# A helical minibinder for a UPF0033 domain protein

The target was a UPF0033 domain-containing protein from Pseudomonadota. Its site combined loop and helix residues in a hydrophobic patch bordered by charged side chains.

Target sequence: MSRSNARTERGRRWYVGDRLHVDVRGLPCPEPLVAVLRLIDGGEAGDGLTALVSQEPLLLYPELDARGWRHRMVTPAADMPLRDGEVLLEIQRGPA

Starting minibinder, 82 residues: LSFIERILYMEVSRKDAEGFLAGYKRAYEKYRGVSASKARQMEGFIKVMQEAIDDENFEDFKLRLRLALRLQELVLALAAAQ

Co-folded model of the target and the binder:
Amino acid sequence: MSRSNARTERGRRWYVGDRLHVDVRGLPCPEPLVAVLRLIDGGEAGDGLTALVSQEPLLLYPELDARGWRHRMVTPAADMPLRDGEVLLEIQRGPA
Amino acid sequence: LSFIERILYMEVSRKDAEGFLAGYKRAYEKYRGVSASKARQMEGFIKVMQEAIDDENFEDFKLRLRLALRLQELVLALAAAQ
Repeated sequence: MSRSNARTERGRRWYVGDRLHVDVRGLPCPEPLVAVLRLIDGGEAGDGLTALVSQEPLLLYPELDARGWRHRMVTPAADMPLRDGEVLLEIQRGPA
Repeated sequence: LSFIERILYMEVSRKDAEGFLAGYKRAYEKYRGVSASKARQMEGFIKVMQEAIDDENFEDFKLRLRLALRLQELVLALAAAQ
């Protein structure tokens, strides 16, 4: 076992312009989903964020729907290759 | 609204949270044999719900409970298919 991840429930974060990006790959279940939803509920995501996750986060989608947020899986930029099963998810506040 | 959806609007005390977690632990014990991977995920939820209680962050507890219960729904559906 190379690393304990007991402390890292927030993941890596950075901005591209005003858009928040978060990498939650490698966080133990359920921390990736919790981290994303905390960013949304805490207002840190503004109108949207881009999340890099280890696998399609099916449990997340009903929670986004309940908040009026939308998502789509997107093809990453050439300098951000994904491994098998990983997804890049654009998540944004939906229209009324 | 389903019970899971209604949780967002509930005011949850420590006593309520402890009750919800105890109920979830009972579900875990009952269904842990259905899928080893799902059982491990339920264990993760038990841990993070307890942490939220310990931190007295009951809004965070509600978030974790909703996700935990959605996983429980999947486990129940899997058990019914077996």

All structures and binding effects described here were computed, not measured.

In the starting model, binder helix 3 placed Q41, F45 and V48 against the target loop at C29 and P30. Binder helix 4 covered target L33, V34, L37 and L59 and formed salt bridges to target R38 and E63. Each variant was compared with the parent, the best design up to that point. All substitutions were in the binder.

## Along helix 4

The first variant, E73→Q, removed the charge from a helix 4 residue that had no stable contact with the target. Predicted binding was essentially unchanged, and the parent was kept. Glutamine made no lasting contact either, suggesting that this charge mattered little to the interface.

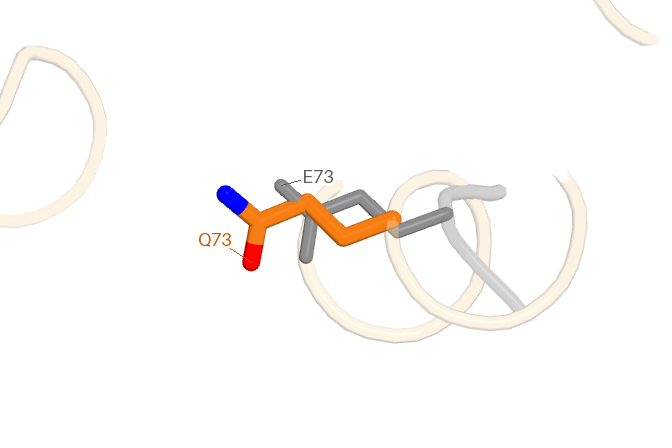
E73→Q is shown with the old side chain in gray and the new in orange; target residues, blue in other close-ups, are too distant to appear. Only one of the repeated predictions is pictured each time, with dashes for its possible hydrogen bonds; the description keeps to bonds found in a majority of the models.

L74→R replaced a neighboring leucine that only grazed target L59. The variant ranked about level with the parent and was not retained. Arginine lay against target L58, but the new contact brought no evident advantage.

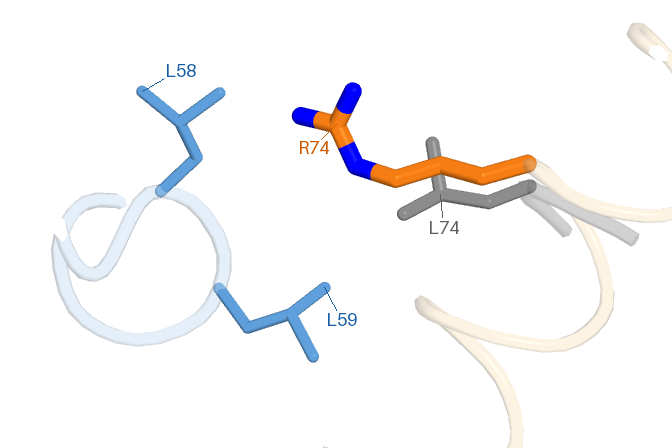
L74→R is shown with target L58 and L59.

L63→G removed a side chain that rested on target V34 and L37. Predicted binding was much stronger, and this variant became the parent. Glycine had no steady contact of its own, but the binder shifted: its K47 formed a salt bridge with target E31, and its V48 reached target V34. Binder R66 moved away from the like charge of target R67, although binder D60 approached target D41. Because glycine usually costs both packing and helix stability, the gain probably came from the new seating it allowed in this particular sequence.

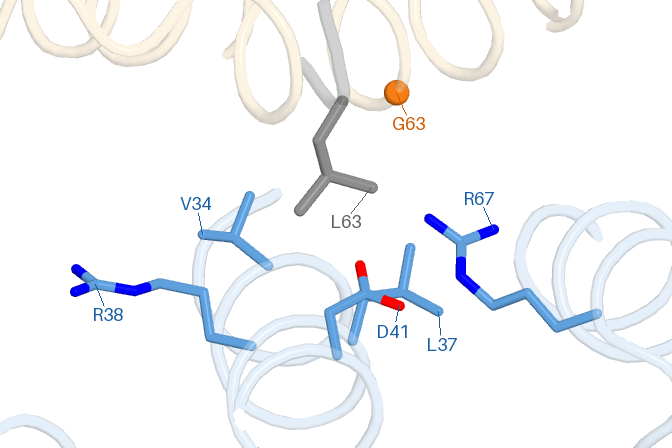
L63→G is shown with target V34, L37, R38, D41 and R67.

## Helix 3 near the target loop

S37→Y/Q41→M altered two helix 3 residues, of which S37 had no regular target partner and Q41 lay against target C29. The pair ranked far worse, and no bound arrangement could be modelled with confidence. Added bulk or the loss of polar groups near the loop may have been responsible, but the two substitutions could not be judged separately.

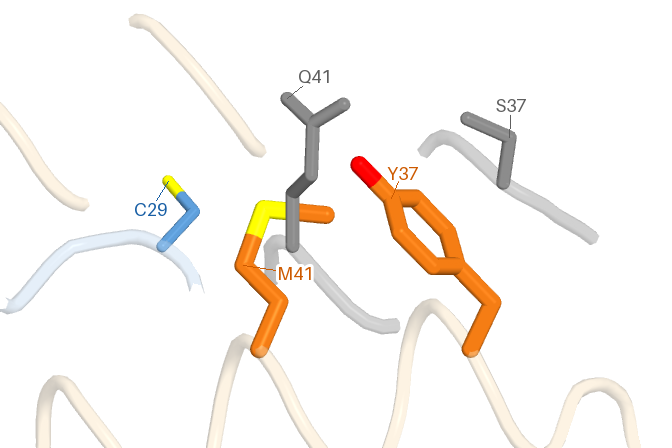
S37→Y/Q41→M is shown with target C29.

S37→K changed only the noncontacting serine. Predicted binding was reduced. Lysine also found no partner, while binder L67 lost contact with target L59 and binder D60 drew away from target D41. The effect appeared indirect, with no local contact to explain it.

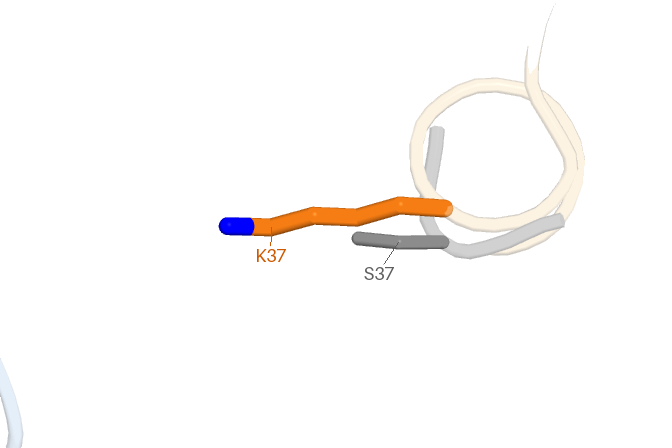
S37→K is shown with no target residue near enough to draw.

## The arginines of helix 4

R64→Y replaced an arginine that touched target V34 and sat near the positive charge of target R38. In this G63 parent, predicted binding became much weaker. Tyrosine kept the V34 contact and hydrogen-bonded to R38, but the bridge from binder K47 to target E31 and the contact from binder V48 to target V34 disappeared. Both had arrived with G63, so a locally reasonable substitution may have disturbed the seating that glycine allowed.

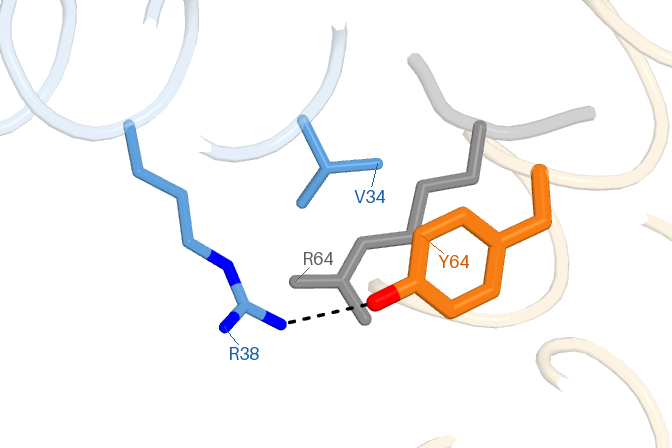
R64→Y is shown with target V34 and R38.

R66→K conserved the charge of a residue that packed against target E63 and formed a salt bridge with it. The variant ranked far worse. Lysine preserved both interactions, yet binder V48 lost target V34 and binder L67 lost target L33. Arginine's longer reach and broader charged group may have held the bridge at a distance that suited the hydrophobic contacts.

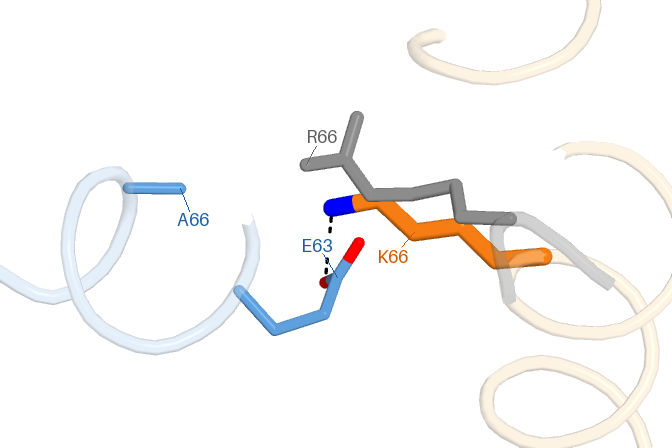
R66→K is shown with target E63 and A66.

## The hydrophobic patch

F45→K put a charged side chain in place of the helix 3 ring that contacted target P30 and L59. Predicted binding was greatly reduced, with no reliable placement of the binder. Lysine was probably a poor match for this nonpolar surface, where its charge would be costly to bury.

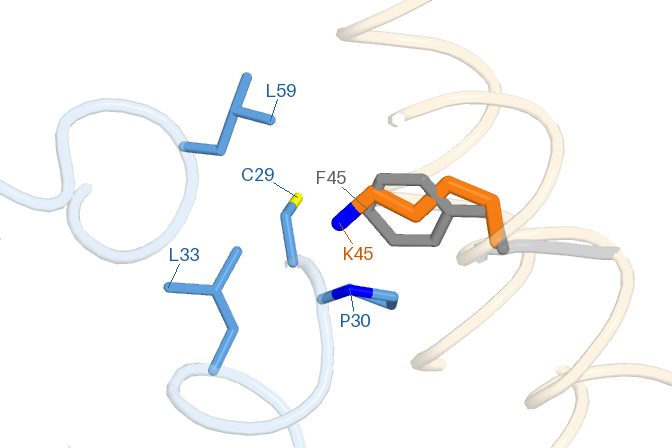
F45→K is laid onto the parent's pose beside target C29, P30, L33 and L59.

G44→I added a branched side chain where glycine just brushed target C29 and P30. This variant ranked far worse and yielded no convincing complex. Helix 3 probably passed too close to the loop to leave room for isoleucine.

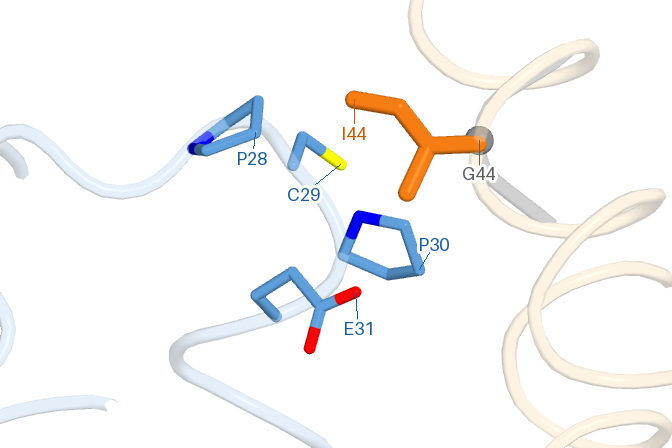
G44→I is laid onto the parent's pose beside target P28, C29, P30 and E31.

R64→L/L67→F changed two helix 4 residues: R64 lay against target V34 near R38, and L67 contacted target L33, L37, L59 and E63. Much weaker binding was predicted, and the binder's position became uncertain. Phenylalanine may have overfilled the space occupied by L67, although the substitution at position 64 could also have contributed.

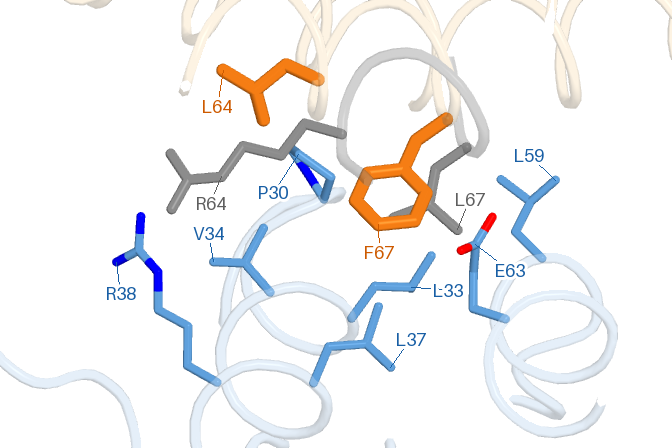
R64→L/L67→F is shown with target P30, L33, V34, L37, R38, L59 and E63.

## Helix 1 at the rim

L8→R introduced a charge on helix 1, where leucine had made no persistent target contact. Predicted binding improved, and R8 joined G63 in the parent. Arginine made only glancing contact with target A66. Elsewhere, one like-charge pairing was lost (binder D60 with target D41) and another returned (binder R66 with target R67). A long cationic side chain may have suited the rim near target E63, but these contacts did not clearly explain the gain.

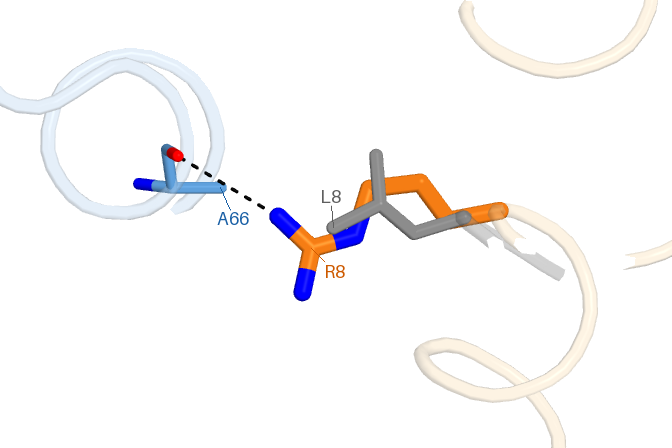
L8→R is shown with target A66.

## The loop-facing side of helix 3

F45→G removed the ring that spanned target P30 and L59. The variant ranked far worse, with no dependable bound model. Since both lysine and glycine fared badly here, loss of the large hydrophobic ring was the likely common cause.

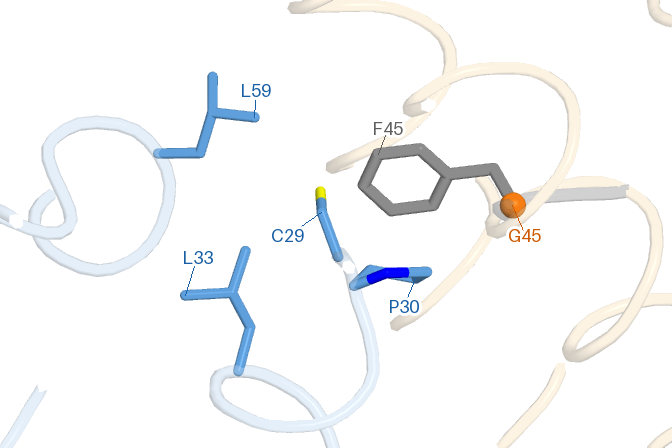
F45→G is laid onto the parent's pose beside target C29, P30, L33 and L59.

G44→M/D60→Y replaced both the glycine that skimmed target C29 and P30 and the helix 4 aspartate that formed a salt bridge with target R38. Predicted binding was sharply reduced, and the binder could not be placed confidently. Crowding at position 44 would agree with the isoleucine result, but the removal of the salt bridge was not tested alone.

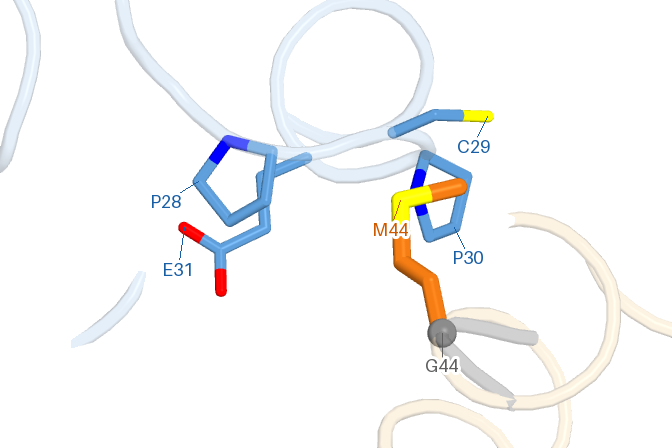
G44→M is laid onto the parent's pose beside target P28, C29, P30 and E31.

## Helices 1 and 4 against the target helices

R70→Y exchanged a helix 4 arginine that rested on target P62 in this parent. Predicted binding was weaker. Tyrosine touched target P62 and E63 and hydrogen-bonded to the latter, but binder L67 lost target L59. The added contacts apparently did not compensate for that loss or for the removal of a positive charge near target E63.

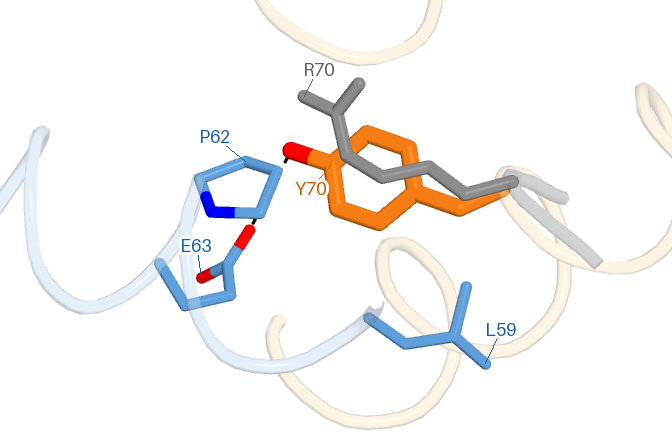
R70→Y is shown with target L59, P62 and E63.

R8→K shortened the helix 1 side chain that lightly touched target A66. The variant ranked far worse. Lysine hydrogen-bonded to the backbone of A66, so the contacts offered no clear cause. Positive charge alone seemed insufficient to reproduce the effect of arginine.

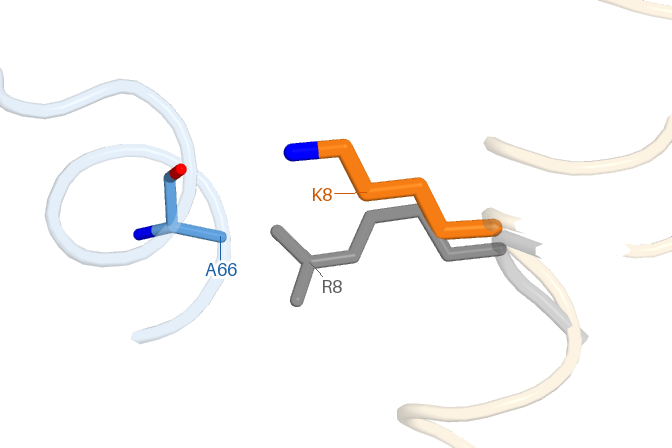
R8→K is shown with target A66.

G63→L/R64→Y restored leucine where glycine had no stable contact and replaced the arginine lying against target V34 near R38. Predicted binding was stronger, and both substitutions were carried forward. Binder L63 now met target L37 and E63, rather than its original V34 and L37, while binder Y64 covered V34 without placing a like charge beside R38. Binder F45 gained target C29, binder L71 gained target L59, and binder R70 formed a salt bridge with target E63. The binder's K47 and V48 contacts that had accompanied glycine were lost, as was the packing of its R66 against target E63.

Positions 63 and 64 therefore appeared coupled. Glycine had been preferred beside arginine, whereas tyrosine ranked poorly beside glycine and well beside leucine. Each favored pair may have supported a different seating, although R8 had also been added between the two tyrosine variants.

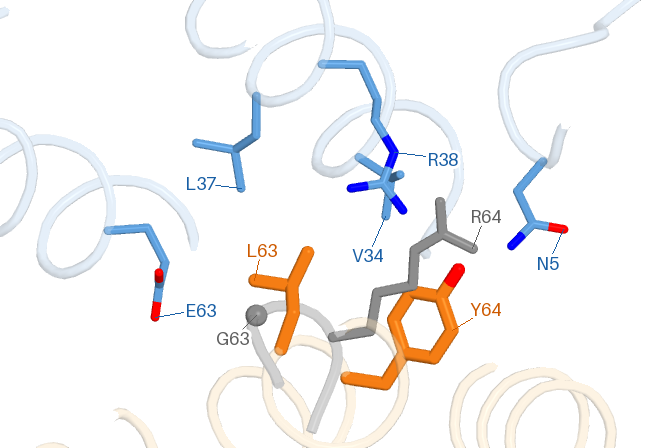
G63→L/R64→Y is shown with target N5, V34, L37, R38 and E63.

E5→M removed a negative charge on helix 1 that lay close to target E63. Predicted binding was about the same, so the parent stood. Methionine made no steady contact, and binder R70 lost its salt bridge to target E63, perhaps offsetting any relief of repulsion.

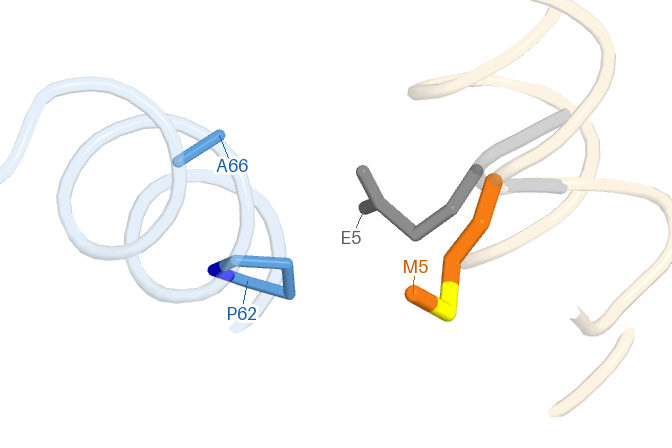
E5→M is shown with target P62 and A66.

## The interface as a whole

The best design was the G63→L/R64→Y variant carrying R8. With position 63 back to leucine, it differed from the start only by L8→R/R64→Y, yet it ranked far better, and its interface was modelled with confidence. In that model, binder R8 formed a salt bridge with target E63 while lying near the like charge of target R67.

Final sequence: LSFIERIRYMEVSRKDAEGFLAGYKRAYEKYRGVSASKARQMEGFIKVMQEAIDDENFEDFKLYLRLALRLQELVLALAAAQ

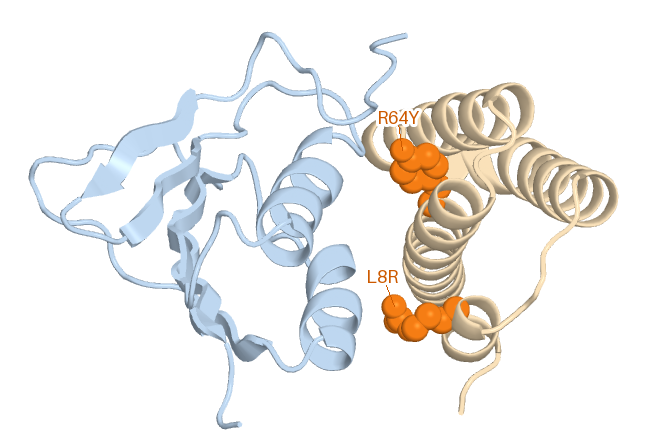
The final complex is shown with the target in pale blue, the binder in pale orange and side chains that differ from the start as orange spheres.

The predictions favored a hydrophobic center with complementary charges at its edges. On binder helix 3, this meant a large nonpolar ring at position 45 over target C29, P30 and L59, glycine at position 44, and Q41 and V48 alongside on the target loop. On helix 4, leucines at positions 63, 67 and 71 covered target L33, L37 and L59, and tyrosine at position 64 covered target V34. Around them, binder D60 paired with target R38, and binder R8, R66 and R70 converged on target E63.

The predictions disfavored losing the F45 ring, adding bulk at position 44, placing lysine at position 8, 37 or 66, and placing tyrosine at position 70. They supported choosing binder positions 63 and 64 as a pair, and judging any new hydrogen bond together with its effect on the rest of the interface.